Substitutions in a minibinder against an Acidithiobacillus Rrf2 regulator

The target was an Rrf2 family transcriptional regulator from Acidithiobacillus. Its binding site was a largely hydrophobic surface of helices and adjoining loops, with polar side chains among them.

Target sequence: MMFSKSSECALRAMIYIAARKPGTPVLSRDVAEYLGMPIQCITKIMRGLAKRGLLESLKGRGGGFVLTRNADSLNILDVVEAVEGRLTPHCLLGLKVCADETACPVHCQWAQLRGQEMEVLRQQSIGAMAQMLFASPGNLA

Starting binder, a helical protein of 72 residues: GALARRVERMIERIQRRLQRLNREGGSSEELLAVAIFMSVIKNAKSEEELAAGLEEVERMVDELEEEQRRAR

Co-folded model of the target and the binder:
Amino acid sequence: MMFSKSSECALRAMIYIAARKPGTPVLSRDVAEYLGMPIQCITKIMRGLAKRGLLESLKGRGGGFVLTRNADSLNILDVVEAVEGRLTPHCLLGLKVCADETACPVHCQWAQLRGQEMEVLRQQSIGAMAQMLFASPGNLA
Amino acid sequence: GALARRVERMIERIQRRLQRLNREGGSSEELLAVAIFMSVIKNAKSEEELAAGLEEVERMVDELEEEQRRAR
């Protein structure tokens, strides 16, 4: 992905969590096992998502994390922006010229095209992604 | 019909790509292809619109698979 590794992992974790029964706390170790990643890395990502308000860390017996909002109200860019900060179409191009300075006209035209792609990603909820990931093909058709 | 079977086949291809992306990570192009497909099946208002959108997604996925074959 053009986003950082942390954003990629956060997105993958959020999709996994969204696939669980609503309200069921998900432990960092379960996410780490599913993604095949070190638990220390996943724990840091999960805590970061909680700090940004996408997850709530549950205290007490059992612990774990739950979504703070319905998975259908969270989109792909919400997760990426929680990790990366605000994105612009220029950032998706990997350009250092994401500032307000005048870019060359070709870069501006590319930024407009990438803005359309960002909108497609913004329209897809984490819940819909989770459903697609685990649904049987016959059930989706 | 024939369009429904094309959609079903594309669902299977998209699921495999999303599963790979979810377990191993993937490219922005893969994520975009998945998101565009989901937008097509959600928003198409007619069989003509669905068929046109599906053709676009098929081209995208075919190109991704060709790139993967060349990289192996």

All structures and binding effects described here were predicted by a model, and none is an experimental finding. At the start, binder helix 1 lay against target M132, L133 and P137, while helix 2 reached target L11, V120 and M129. Each design was made from the best sequence so far, called the parent sequence, and compared with it.

The variant E12A came out level with the parent sequence in predicted affinity and was not kept. In helix 1, binder E12 had rested against target P137, whereas alanine found no lasting contact. In this pose the glutamate appeared dispensable.

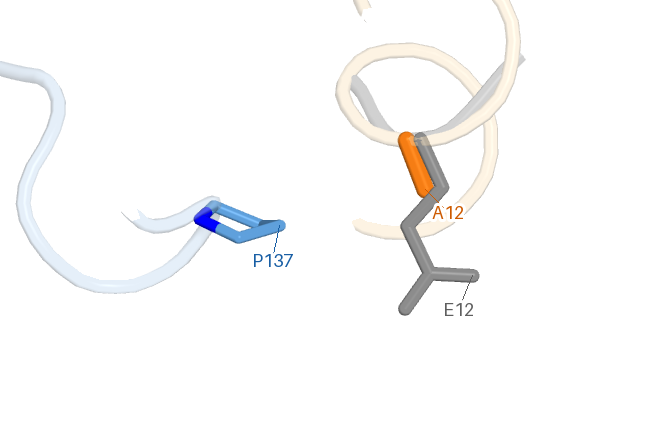
E12A beside target P137, with the old side chain in gray, the new one in orange and the target residue in blue. Each close-up shows one of several predicted models, with close polar atoms joined by dashes; the text counts only contacts that most of the models share.

The expected effect of I14T+S27D+L31M on affinity was negligible, and the parent sequence stayed. In helix 1, T14 gave up the isoleucine's contact with target M132, and in the loop D27 lost a faint touch on target M1. In helix 2, M31 kept target L11 but exchanged M1, I76 and L121 for M129. These changes may have been minor or may have offset one another.

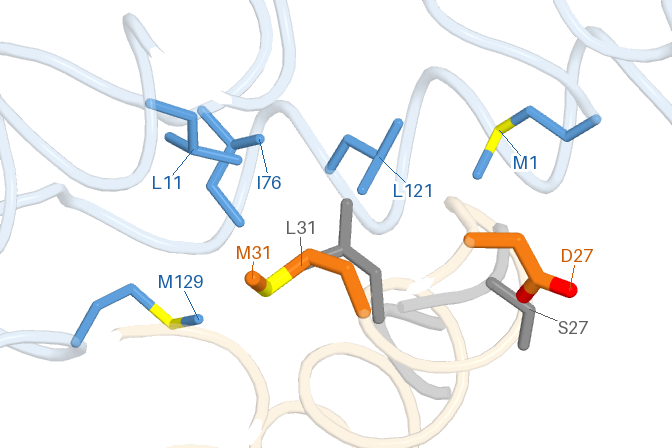
L31M and S27D with target M1, L11, I76, L121 and M129.

The binder with L32K was predicted to be far weaker than the parent sequence. Binder L32, in helix 2, had lain against target E117 and V120, and the lysine variant could not be placed reliably. Putting a charge against the valine probably cost more than the nearby glutamate could repay.

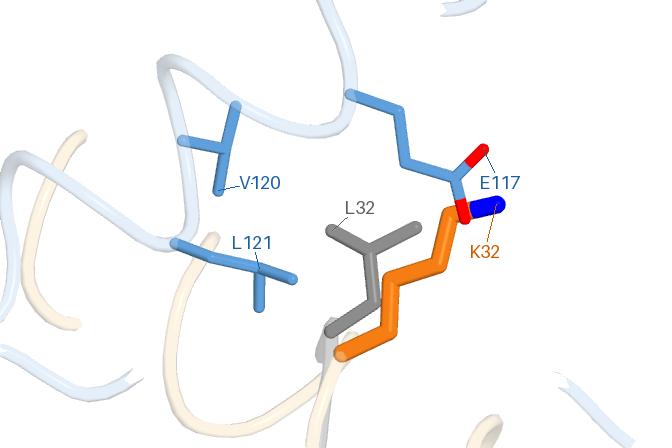
L32K with target E117, V120 and L121.

Consider E24A+A35L+N43K, which greatly improved modelled binding and became the parent sequence. In helix 2, A35 had only grazed target V120, L121 and Q124, while leucine packed against Q124 and M129. Loop position 24 lost a slight contact with target R12, and position 43 still just brushed target Q123. The binder also shifted: its E12 reached target G138, its R16 reached target P137, and its Q19 gained a hydrogen bond to the backbone of target M132. Binder I14 and L18 left target M132, and L18 also left target M129. Leucine filling spare hydrophobic space was a plausible cause, but no substitution was tested alone.

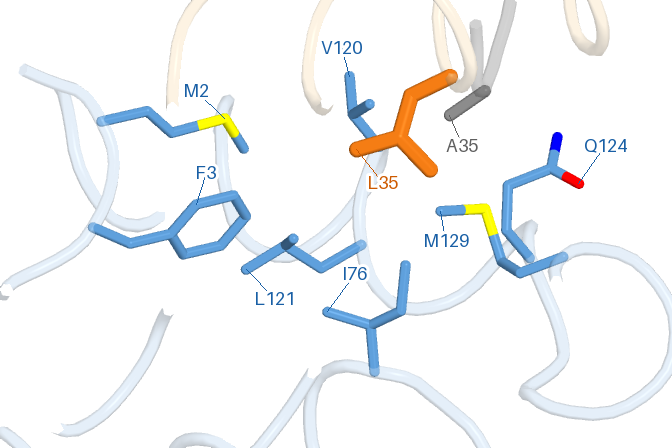
A35L among target residues including V120, L121, Q124 and M129.

It seemed that R16I+M38W+K42Q left predicted affinity lower. In helix 1, I16 kept the contact with target P137. In helix 2, W38 and Q42 both formed hydrogen bonds to target Q124, and binder V34 gained target L133. However, tryptophan lost the methionine's contacts with target M129 and M132, which may have mattered more than the new bonds.

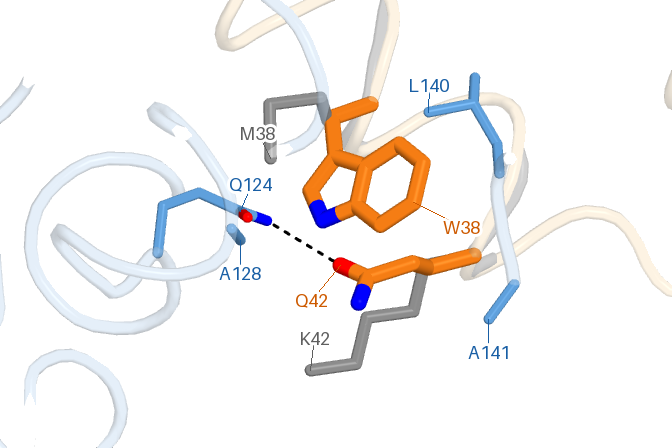
M38W and K42Q near target Q124 and A128, with the old binder laid onto the new pose.

The variant N22M brought a large loss of predicted affinity. Binder N22, in helix 1, had bonded to target R12 through both backbone and side chain. Methionine kept the backbone bond and lay against target R12 and L133, but the side-chain bond disappeared. The pose shifted, and despite new contacts along helix 1, binder Q15 lost its packing against target M132 and P137. This suggested that the arginine needed a polar partner.

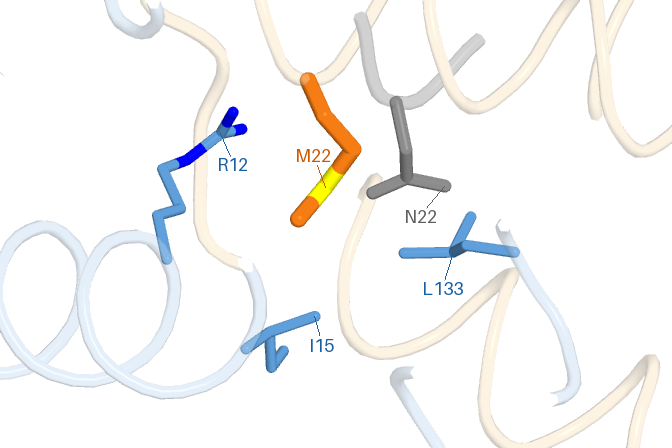
N22M with target R12, I15 and L133.

The computed effect of A24L+L35K+M38I on affinity was severely detrimental. No dependable pose emerged. Binder A24 had made no steady contact, but L35 and M38 had both rested on target Q124 and M129. A buried lysine or a stiff, branched isoleucine could each have disrupted that patch.

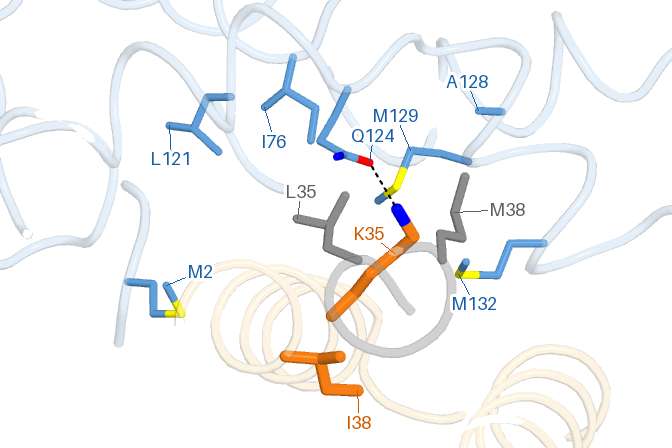
L35K and M38I with target residues including Q124, A128, M129 and M132.

With N22D+A24R+L35A, the binder was a much weaker predicted hit than the parent sequence. Its placement became uncertain. Alanine removed the bulk that had met target Q124 and M129, and the new loop arginine may have been repelled by target R12. Aspartate might in principle have paired with R12, as asparagine had, but its own effect could not be separated.

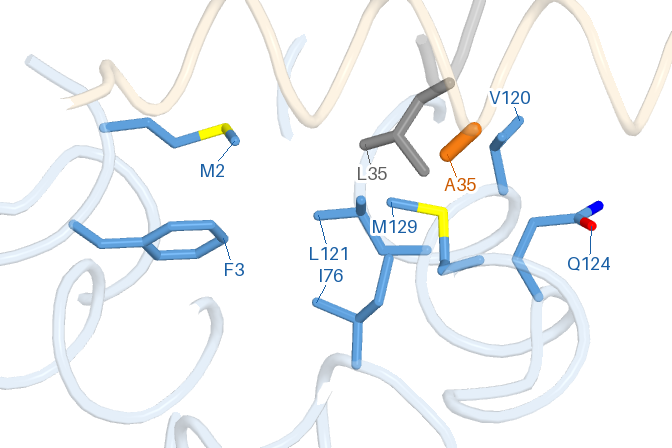
L35A with target residues including V120, L121, Q124 and M129.

Consider S27R+S28K+L31Y, which sharply worsened modelled binding. Loop residue 27 lost its backbone hydrogen bond to target R12, and residue 28 in helix 2 lost its bond to target E8, which lysine hardly reached despite the opposite charge. Tyrosine kept target L11, R12 and M129 and traded F3 for I15 and L133, while binder N22 lost its side-chain bond to target R12. The larger residues probably disturbed a close-fitting polar network.

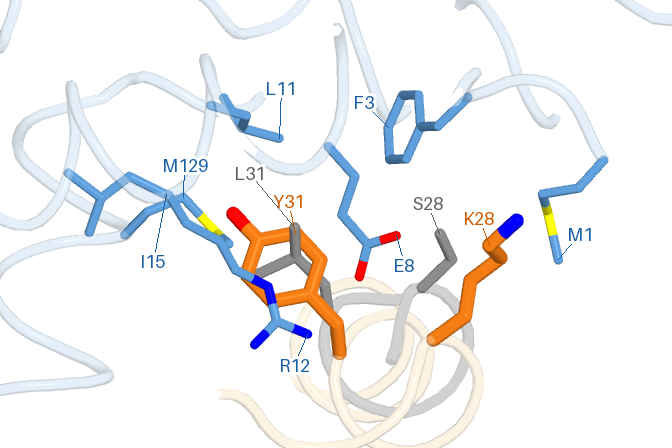
L31Y and S28K with target residues including F3, E8, L11, R12 and I15.

E12S+R16Q+S27N appeared to leave computed affinity much lower. Binder E12 and R16 had leaned on the target loop at P137, E12 also on G138, and the backbone of binder S27 had bonded to target R12. The variant had no trustworthy pose to show which change mattered.

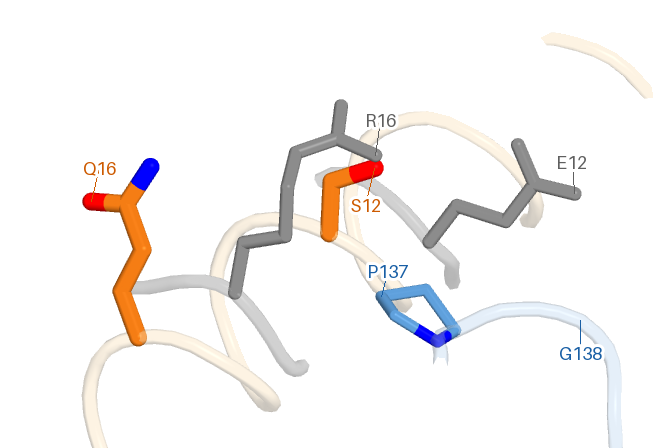
E12S and R16Q near target P137 and G138, with the variant laid onto the earlier design's pose.

The variant Q15V+A24Y+M38Y showed a steep drop in predicted affinity. In helix 1, Q15 had bonded to the backbone of target M132 and A135. Valine, with no side-chain amide, kept only packing against M132, and binder Q19 lost its bond to target L133. Binder Y38 bonded to the backbone of target A128 but, like tryptophan earlier, lost M129. Binder Y24 found no steady partner. Weaker anchoring to the target backbone was one likely contributor.

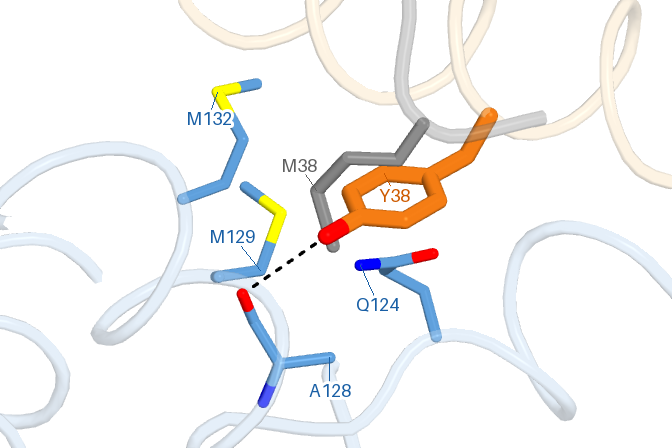
M38Y with target Q124, A128, M129 and M132.

When E12A was tried on the current parent sequence, its predicted effect on affinity was strongly detrimental. Binder E12 now touched target G138 as well as P137, and without it no reliable pose was found. The same substitution had been neutral in the starting binder, so the shifted pose may have depended more on this contact.

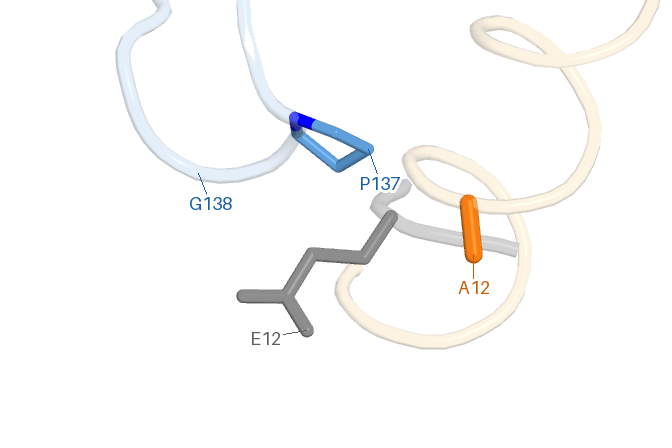
E12A near target P137 and G138, with the variant laid onto the earlier design's pose.

The binder with S39T was a stronger predicted hit and became the parent sequence. In helix 2, serine had brushed target Q123 and Q124, and threonine lightly touched target L113, V120 and Q124. Binder K42 gained a hydrogen bond to the backbone of target Q123. The added methyl group may have settled the helix against hydrophobic neighbours, although such faint contacts did not fully explain the gain.

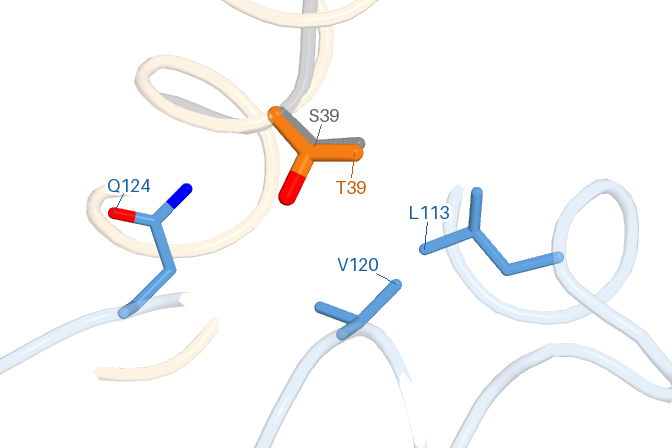
S39T near target L113, V120 and Q124, with the old binder laid onto the new pose.

Consider Q19E+E30Y+I36V, which made modelled binding far worse. The complex could not be modelled with confidence. Binder Q19 had bonded to the backbone of target M132, L133 and A135, and glutamate cannot donate hydrogen bonds to backbone carbonyls as an amide can. That was a likely cause, though valine also shortened a helix 2 side chain that had met target Q109 and W110. Binder E30 had only skimmed target R12.

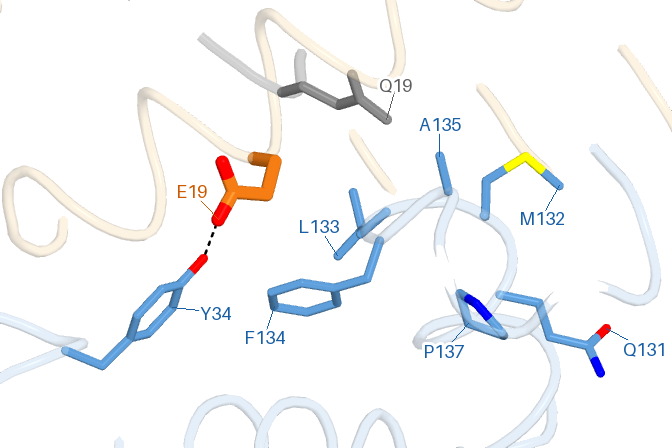
Q19E with target residues including M132, L133 and A135.

It seemed that E12A+S28G+I36R left expected affinity far lower. No convincing pose was found. Besides repeating the truncation beside target P137 and G138, this design removed the serine that had bonded to target E8 and the backbone of F3. It also put a charge where isoleucine had met target Q109 and W110. Any of these could have contributed.

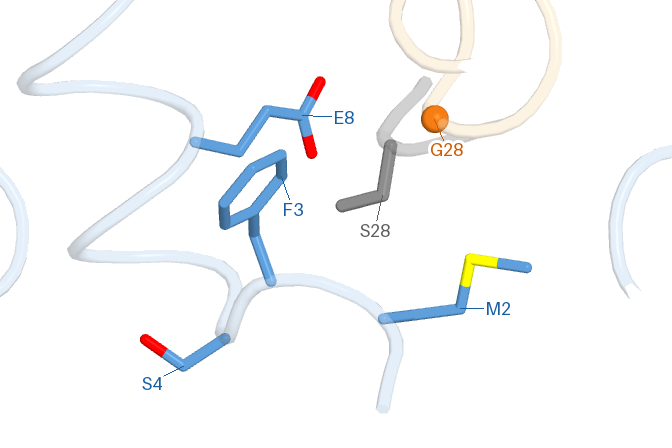
S28G near target M2, F3, S4 and E8, with the variant laid onto the earlier design's pose.

The variant L31F gave a loss of predicted affinity. Phenylalanine kept the leucine's contacts with target L11, R12 and M129 and added E8 and I15. However, the binder's N22 side chain and S27 backbone lost their bonds to target R12, which gained one to binder G26. As with tyrosine, the ring probably crowded the arginine, whereas flexible methionine had been tolerated in an earlier combination.

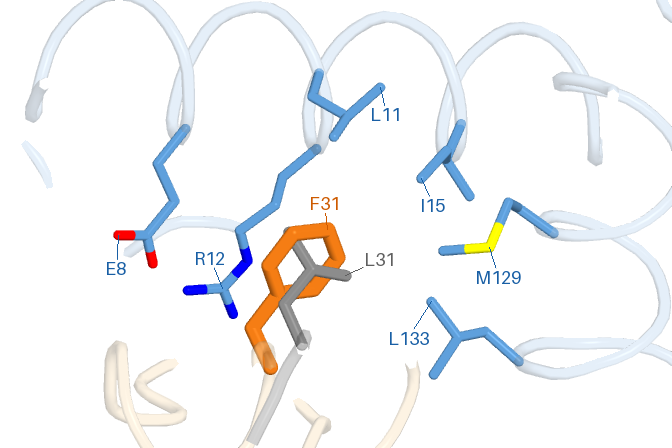
L31F with target E8, L11, R12, I15, M129 and L133.

The best design carried E24A+A35L+S39T+N43K and was predicted to bind far better than the starting binder.

Final sequence: GALARRVERMIERIQRRLQRLNRAGGSSEELLAVLIFMTVIKKAKSEEELAAGLEEVERMVDELEEEQRRAR

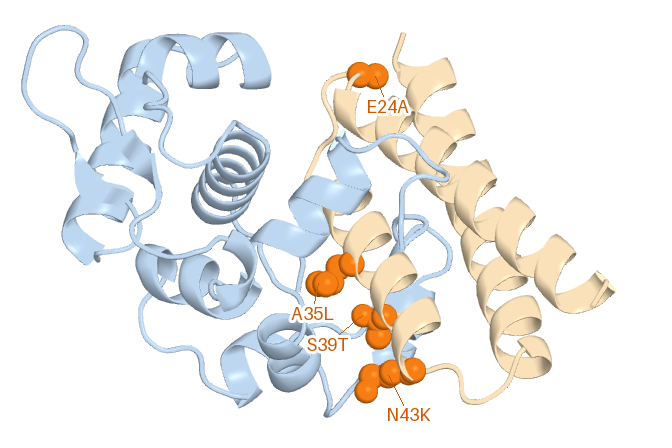
The whole final complex, with the target in pale blue, the binder in pale orange and the side chains that differ from the start as orange spheres.

Overall, the predictions favored a hydrophobic face on binder helix 2: leucine at 31 against target L11 and M129, leucine at 32 and isoleucine at 36 near target W110, leucine at 35 against target Q124, and flexible methionine at 38 reaching target M129 and M132. Threonine was preferred to serine at 39. Helix 3 also rested on target P105, but was never varied.

Around that face, the predictions favored binder amides at 15 and 19 for the target backbone at M132 to A135, asparagine at 22 for target R12, serine at 28 for target E8 and, in the final pose, glutamate at 12 beside target P137. They disfavored lysine at 32, methionine at 22 and aromatic rings at 31. On the weaker evidence of combined substitutions, they also argued against positive charges at 35 and 36, aromatic rings at 38, and loss of the glutamines at 15 and 19.